Antibody Fv variants against 2-iminobutanoate/2-iminopropanoate deaminase

The target is 2-iminobutanoate/2-iminopropanoate deaminase from Eubacteriales: MEFKKEKVYTPLAATPTHNVSQAIKYGNLVFVSGMVGEDENEVLKEGLEAQCEQAFINMKNVLEAAGSSLEKVLFCQIFIAKREDRAIANEVWDRFFLNMDVGPARYTVVAPTVAEPYLFEITCVAGV

The starting Fv and first template, numbered sequentially along each chain, is: VH: QITLKESGPTLVKPTQTLTLTCTVSGFSVSDYVIHWIRQPPGKALEWLGVIYGNGKTKYNAAFMSRLTITKDNSKNQVVLTMNNMDPVDTATYYCARPNADTNSYHYWGQGTLVTVSS VL: DIQMTQSPSSLSASVGDRVTITCKASQDIFIRFAWYQQKPGKAPKLLIYDATKRHTGVPDRFSGSGYGTDFTFTISSLQPEDIATYFCQQGARFPVTFGQGTKLEIK

Folding the sequences together gives this model.
Amino acid sequence: MEFKKEKVYTPLAATPTHNVSQAIKYGNLVFVSGMVGEDENEVLKEGLEAQCEQAFINMKNVLEAAGSSLEKVLFCQIFIAKREDRAIANEVWDRFFLNMDVGPARYTVVAPTVAEPYLFEITCVAGV
Amino acid sequence: QITLKESGPTLVKPTQTLTLTCTVSGFSVSDYVIHWIRQPPGKALEWLGVIYGNGKTKYNAAFMSRLTITKDNSKNQVVLTMNNMDPVDTATYYCARPNADTNSYHYWGQGTLVTVSS
Amino acid sequence: DIQMTQSPSSLSASVGDRVTITCKASQDIFIRFAWYQQKPGKAPKLLIYDATKRHTGVPDRFSGSGYGTDFTFTISSLQPEDIATYFCQQGARFPVTFGQGTKLEIK
Repeated sequence: MEFKKEKVYTPLAATPTHNVSQAIKYGNLVFVSGMVGEDENEVLKEGLEAQCEQAFINMKNVLEAAGSSLEKVLFCQIFIAKREDRAIANEVWDRFFLNMDVGPARYTVVAPTVAEPYLFEITCVAGV
Repeated sequence: QITLKESGPTLVKPTQTLTLTCTVSGFSVSDYVIHWIRQPPGKALEWLGVIYGNGKTKYNAAFMSRLTITKDNSKNQVVLTMNNMDPVDTATYYCARPNADTNSYHYWGQGTLVTVSS
Repeated sequence: DIQMTQSPSSLSASVGDRVTITCKASQDIFIRFAWYQQKPGKAPKLLIYDATKRHTGVPDRFSGSGYGTDFTFTISSLQPEDIATYFCQQGARFPVTFGQGTKLEIK
């Protein structure tokens, strides 16, 4: 079977620039761009916990626009600006995967970001 | 069609052990989490605990010393065991399946009233 | 544990009235919030999930709003069949906690 690359878009998440898509659907897989703590009006939430929460909400909205869901997430990459913030990021993660029977595979990276207001970013691959 | 149904004794004496069974249809207990929630007459719902498809459990601290949740994948059942019952444990007991994306209970059993008295 | 406090505890209104019930969480739960209807002798019925989204088959006279700690449930035009107890739920952390409920009666 031959699949085509399909752009995913929702007004419920920030619109990317530089010809980046919110997600790409290919066959039964969805590849979601990095989601940060900005809402659909491109307002960045204050503080790590609120930014984490908003990033997950954005990812959830983009997945739903693709015909997917958080339950169908296979793999996540999490980017945290500071090592000490890992506990709060995991607390927010637990809220979103609280009732997931099988949680996704996860790769977590700590890297000092030069963009000071951004404290958290998440990307994922999901089934449909 | 997704259904859950609680079964077990409706009358239990103080100090006895309660065993309730949640039988599910339309999905496998090996693939979804199941919660137990109770409601004393005229009072708020109280969350008791959850069992995951792999058998891992989490319990409400208020009950965890006397509460066990187990499952039988071959019978598609989840079992609640609560030791040392007391009249204050009189309640309608529900099993429920949340939607994993919302953490809200989209699917409930009909409930079974358990009365604890002499 | 996160406490969920509803207001009012009971409410009497006429058919066609706008009804509003509030629920306050003791900690920030963002959108991890739901409203339920429960009639005597019946299991709870989910009405609103994710604070604002109507569950399948729920009439559009039912709505929810809120974010963080303060949440509001509205019935835009009360119907006779809406006599029930309504309660809120947080799903952000274990133990899952519920409001004490609001009994709604028709005048």

All structures here are modeled, so read every effect on binding as a prediction rather than a measurement.

Heavy-chain A100->V is expected to be a much weaker binder than the template. The alanine, in CDR-H3, rests against target loop residues N99 and M100. With valine, the complex cannot be modeled reliably, so there are no new contacts to examine. One possibility is that a side chain branching so close to the backbone fits poorly against this loop. The template keeps alanine.

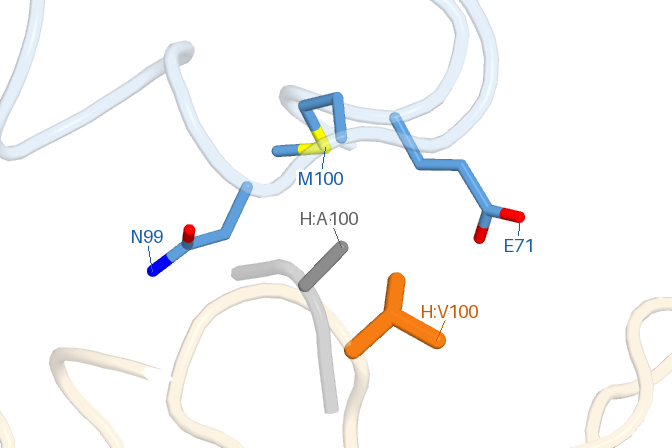
Heavy-chain A100->V beside target E71, N99 and M100, with the old side chain in gray, the new one in orange and target residues in blue. These views use one predicted model apiece and draw its polar contacts as dashes; the description keeps to bonds found in a majority of the models.

Heavy-chain G53->N also gives a far weaker predicted binder. In the template, the backbone of this CDR-H2 glycine forms a hydrogen bond with target D101, while the mutant has no dependable binding pose. Glycine may allow a close approach or a backbone shape that asparagine cannot match, and it is retained.

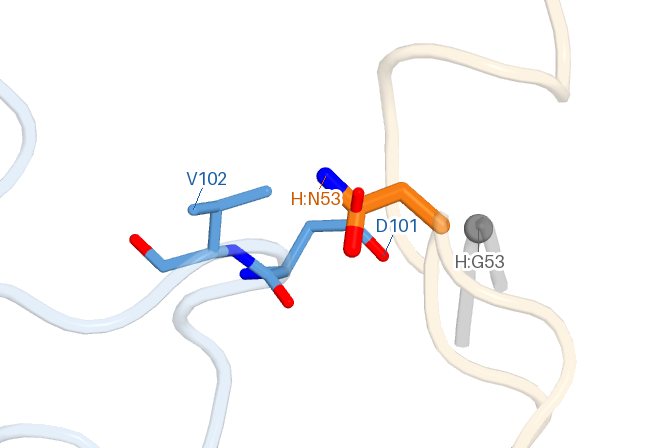
Heavy-chain G53->N, laid onto the template's pose, with target D101 and V102.

With light-chain A92->Y, the expectation is a much weaker binder. The alanine's methyl group, in CDR-L3, lies against R95 on a target helix. The mutant's placement is uncertain, so a clash can only be inferred, but the site may lack room for an aromatic ring. The mutation is dropped.

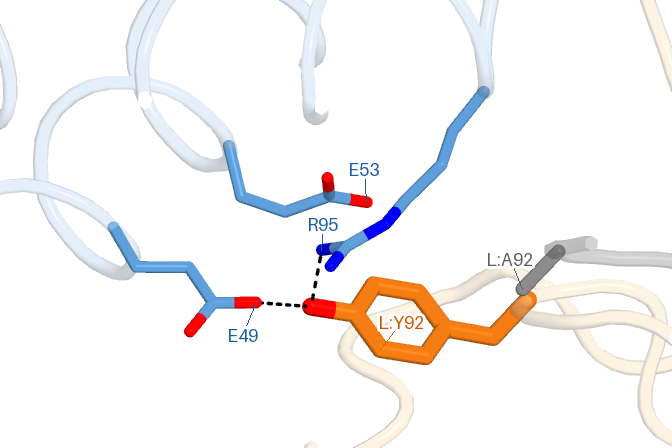
Light-chain A92->Y with target E49, E53 and R95.

The light-chain D50->G mutant is predicted to bind far more weakly. The aspartate in CDR-L2 makes a salt bridge with target K60, and glycine has no side chain to replace it. No trustworthy complex emerges for the mutant. Loss of the charge pair is a plausible cause, perhaps along with added loop flexibility, and aspartate stays.

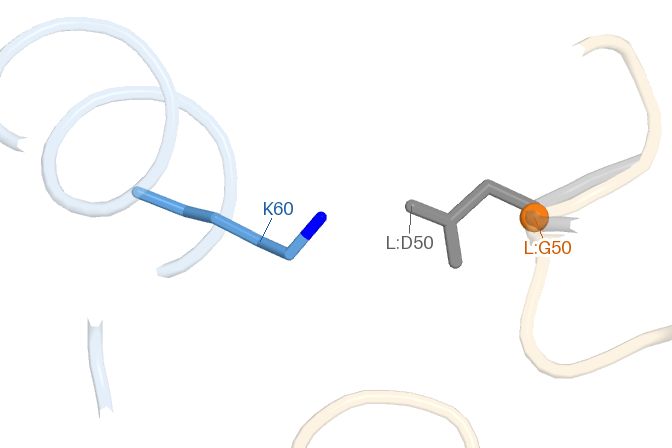
Light-chain D50->G, superposed on the template's pose, with target K60.

Heavy-chain V33->Y is expected to make a much weaker binder. This CDR-H1 valine touches target N99 and D101, near where heavy-chain H35 and N103 both form hydrogen bonds with target N99. A large ring could crowd that arrangement, although the mutant's model is too uncertain to show it. The template is unchanged.

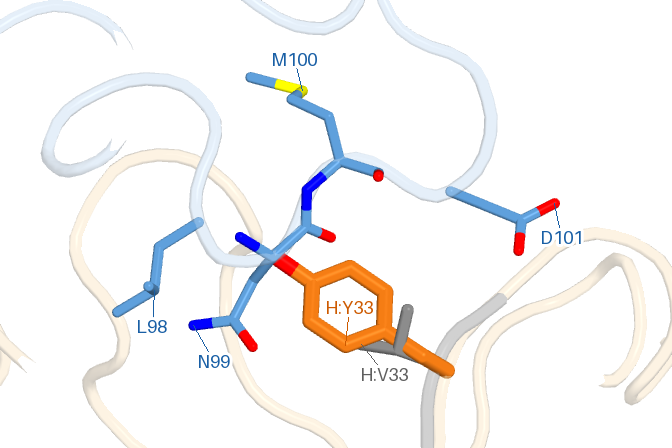
Heavy-chain V33->Y, laid onto the template's pose, with target L98, N99, M100 and D101.

Heavy-chain Y52->F is expected to be a stronger binder. The CDR-H2 tyrosine makes a hydrogen bond to the backbone of target L98, whereas phenylalanine gives up that bond and settles against target N99. A hydroxyl must shed water to enter an interface, and here its bond may not repay that cost, or may hold the ring in a less favorable position. This mutant becomes the template.

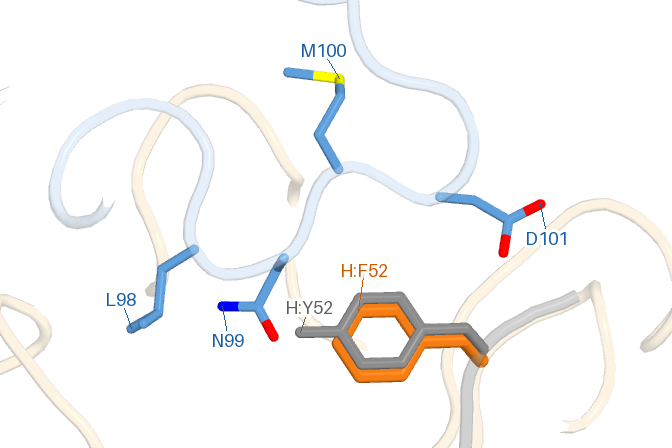
Heavy-chain Y52->F with target L98, N99, M100 and D101.

For light-chain D50->E, the prediction is a far weaker binder. Glutamate keeps the negative charge that pairs with target K60, yet the Fv can no longer be placed with confidence. Taken with the glycine mutant, this suggests that the salt bridge depends on reach as well as charge, and that one extra methylene is too much. Aspartate is kept.

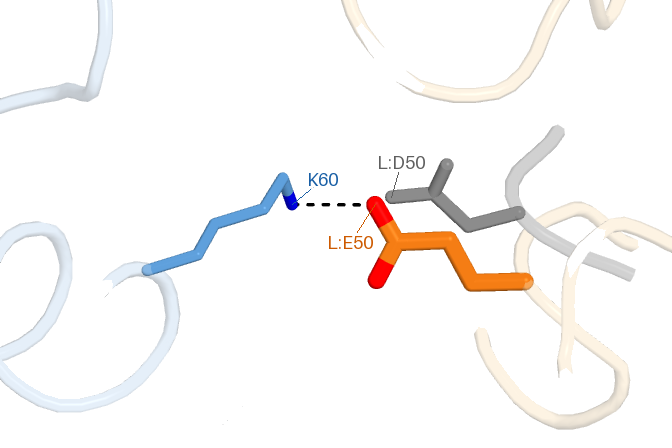
Light-chain D50->E with target K60.

Light-chain R32->H is expected to yield a much stronger binder. The CDR-L1 arginine lies against target F96, and in the starting model its positive charge sits close to that of target K60. Histidine keeps the contact with target F96, adds one with target R95 and forms a hydrogen bond with target E53. A compact, mostly neutral ring probably suits this helical surface because it offers both packing and a polar partner without bringing another positive charge among basic residues. The mutation joins heavy-chain F52 in the template.

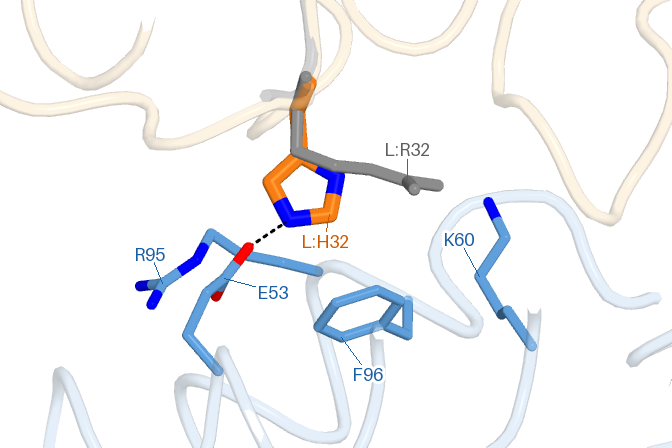
Light-chain R32->H with target E53, K60, R95 and F96.

Heavy-chain F52->I produces a weaker predicted binder. In the current template, the phenylalanine only grazes target L98, M100 and D101. Isoleucine makes fuller contact with target L98, and elsewhere heavy-chain Y32 gains a hydrogen bond to target E71 and heavy-chain K71 a salt bridge with target D101. These apparent gains do not explain the outcome, a reminder that added contacts need not improve a design. Phenylalanine remains.

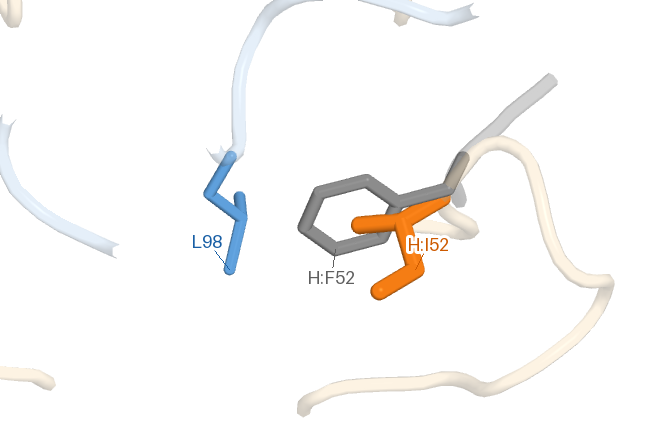
Heavy-chain F52->I with target L98, the template laid onto the mutant's pose.

The heavy-chain A100->S mutant is expected to be a weaker binder. Alanine and serine both sit against target M100, so the contacts alone do not separate them. A possible reason is that serine places a hydroxyl beside a nonpolar methionine without gaining a hydrogen bond in return. The template retains alanine.

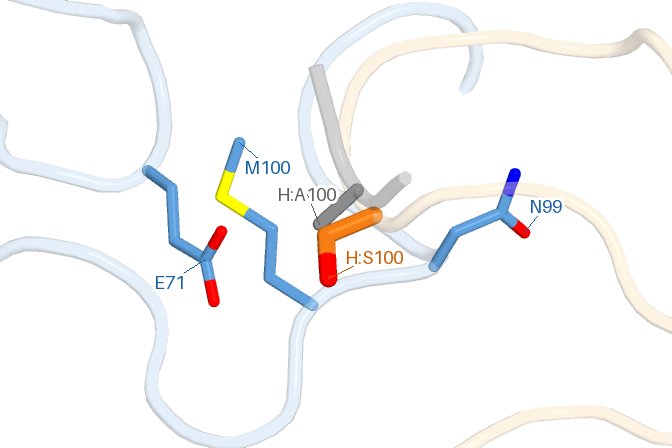
Heavy-chain A100->S with target E71, N99 and M100.

With heavy-chain N54->S, the Fv is predicted to be a stronger binder. Both the old and the new CDR-H2 residue merely brush target D101, leaving no clear explanation in the contacts. The smaller side chain might help the loop present neighboring heavy-chain G53 for its backbone hydrogen bond, but that is conjecture. Serine is carried into the template.

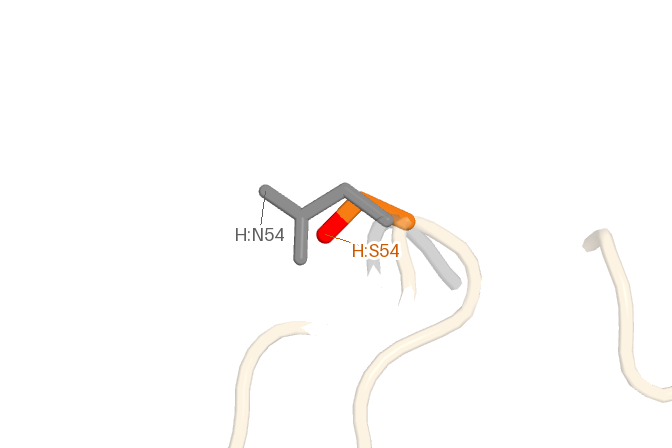
Heavy-chain N54->S, with no target residue near enough to be drawn.

Heavy-chain A100->P is expected to bind about as well as the template. Proline preserves the contact with target M100 and also reaches target E71. Heavy-chain Y32 gains a hydrogen bond to target E71, while heavy-chain D101 loses both its packing against target L70 and its unfavorable proximity to target E64. These changes may cancel. Since proline is tolerated, the trouble with valine, tested on an earlier template, seems more a matter of shape than of size. The mutation is not adopted.

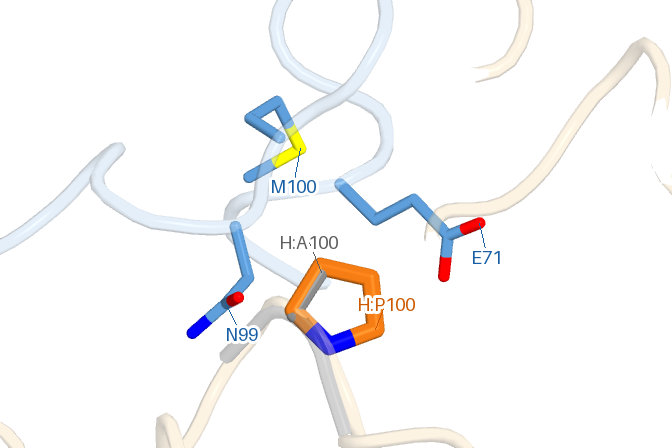
Heavy-chain A100->P with target E71, N99 and M100.

Light-chain R93->E leaves predicted binding essentially unchanged. In the starting model, this CDR-L3 arginine pairs with target E91 and lies near the like charge of target R95, but in the current template it only skims target L98, as does glutamate. Heavy-chain D101 also ceases to lie near target E64, with no evident benefit. Tolerance of a full charge reversal suggests that light-chain position 93 is now peripheral. Arginine stays.

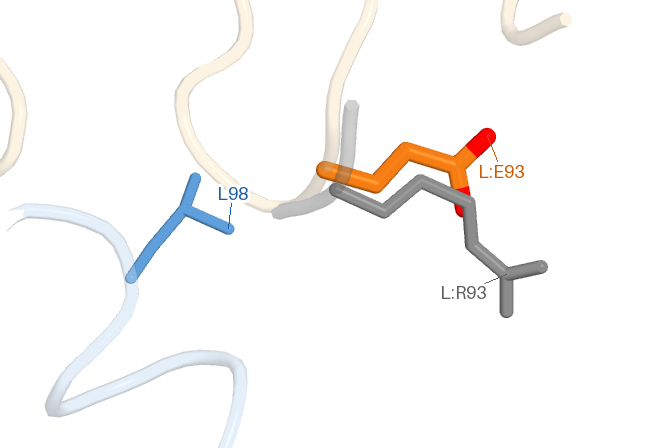
Light-chain R93->E with target L98.

For heavy-chain D101->S, the expectation is a binder of similar strength. The CDR-H3 aspartate forms hydrogen bonds to the backbone of target L70 and E71, and its own backbone bonds to target K60, but its charge sits near target E64 and E71. Serine keeps those bonds, adds one to target S69 and removes the repulsion. However, the packing against target L70 is lost, as is the contact between light-chain F30 and target A50. The trade appears even, and the template keeps aspartate.

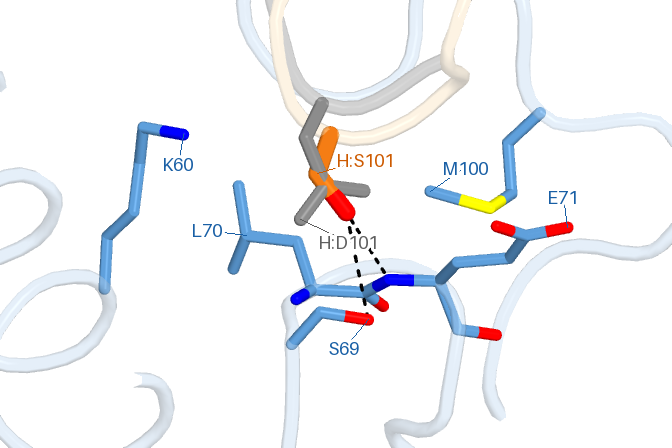
Heavy-chain D101->S with target K60, S69, L70, E71 and M100.

The best design overall carries heavy-chain Y52->F/N54->S and light-chain R32->H. Its interface is modeled with confidence, and it is expected to be a much stronger binder than the starting Fv. Its sequence is: VH: QITLKESGPTLVKPTQTLTLTCTVSGFSVSDYVIHWIRQPPGKALEWLGVIFGSGKTKYNAAFMSRLTITKDNSKNQVVLTMNNMDPVDTATYYCARPNADTNSYHYWGQGTLVTVSS VL: DIQMTQSPSSLSASVGDRVTITCKASQDIFIHFAWYQQKPGKAPKLLIYDATKRHTGVPDRFSGSGYGTDFTFTISSLQPEDIATYFCQQGARFPVTFGQGTKLEIK

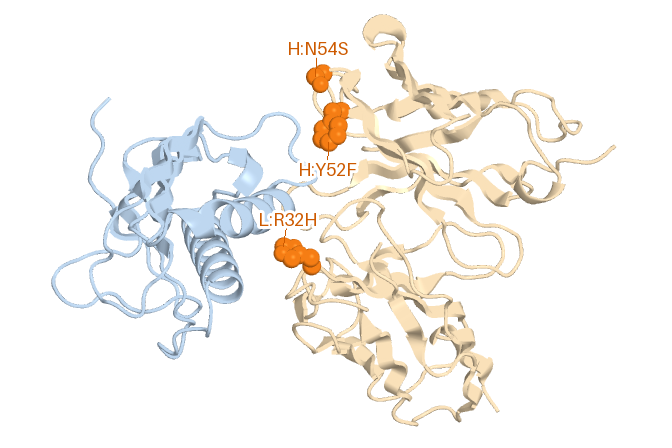
The whole final complex, with the target in pale blue, the binder in pale orange and the side chains that differ from the start as orange spheres.

The predictions favor a binder that holds the target loop from L98 to D101 mainly with its heavy chain and the neighboring helices mainly with its light chain. Target N99 is enclosed by hydrogen bonds from heavy-chain H35 and N103 and by contacts from heavy-chain V33 and P98. Around this core, the preferred heavy-chain residues are phenylalanine at 52, glycine at 53, serine at 54 and a compact nonpolar alanine or proline at 100. Aspartate and serine serve about equally at heavy-chain 101, where both bond to the target backbone.

On the helices, the models favor histidine at light-chain 32 against target E53, R95 and F96, aspartate at light-chain 50 opposite target K60, and a small alanine at light-chain 92. Light-chain F30, I31 and F94 add packing and light-chain K53 pairs with target E64, though none of these is tested by mutation, while light-chain 93 accepts either charge. The predictions argue against bulky rings at heavy-chain 33 and light-chain 92, asparagine at heavy-chain 53, valine or serine at heavy-chain 100, isoleucine or tyrosine at heavy-chain 52, arginine at light-chain 32, and removing or lengthening the acidic side chain at light-chain 50.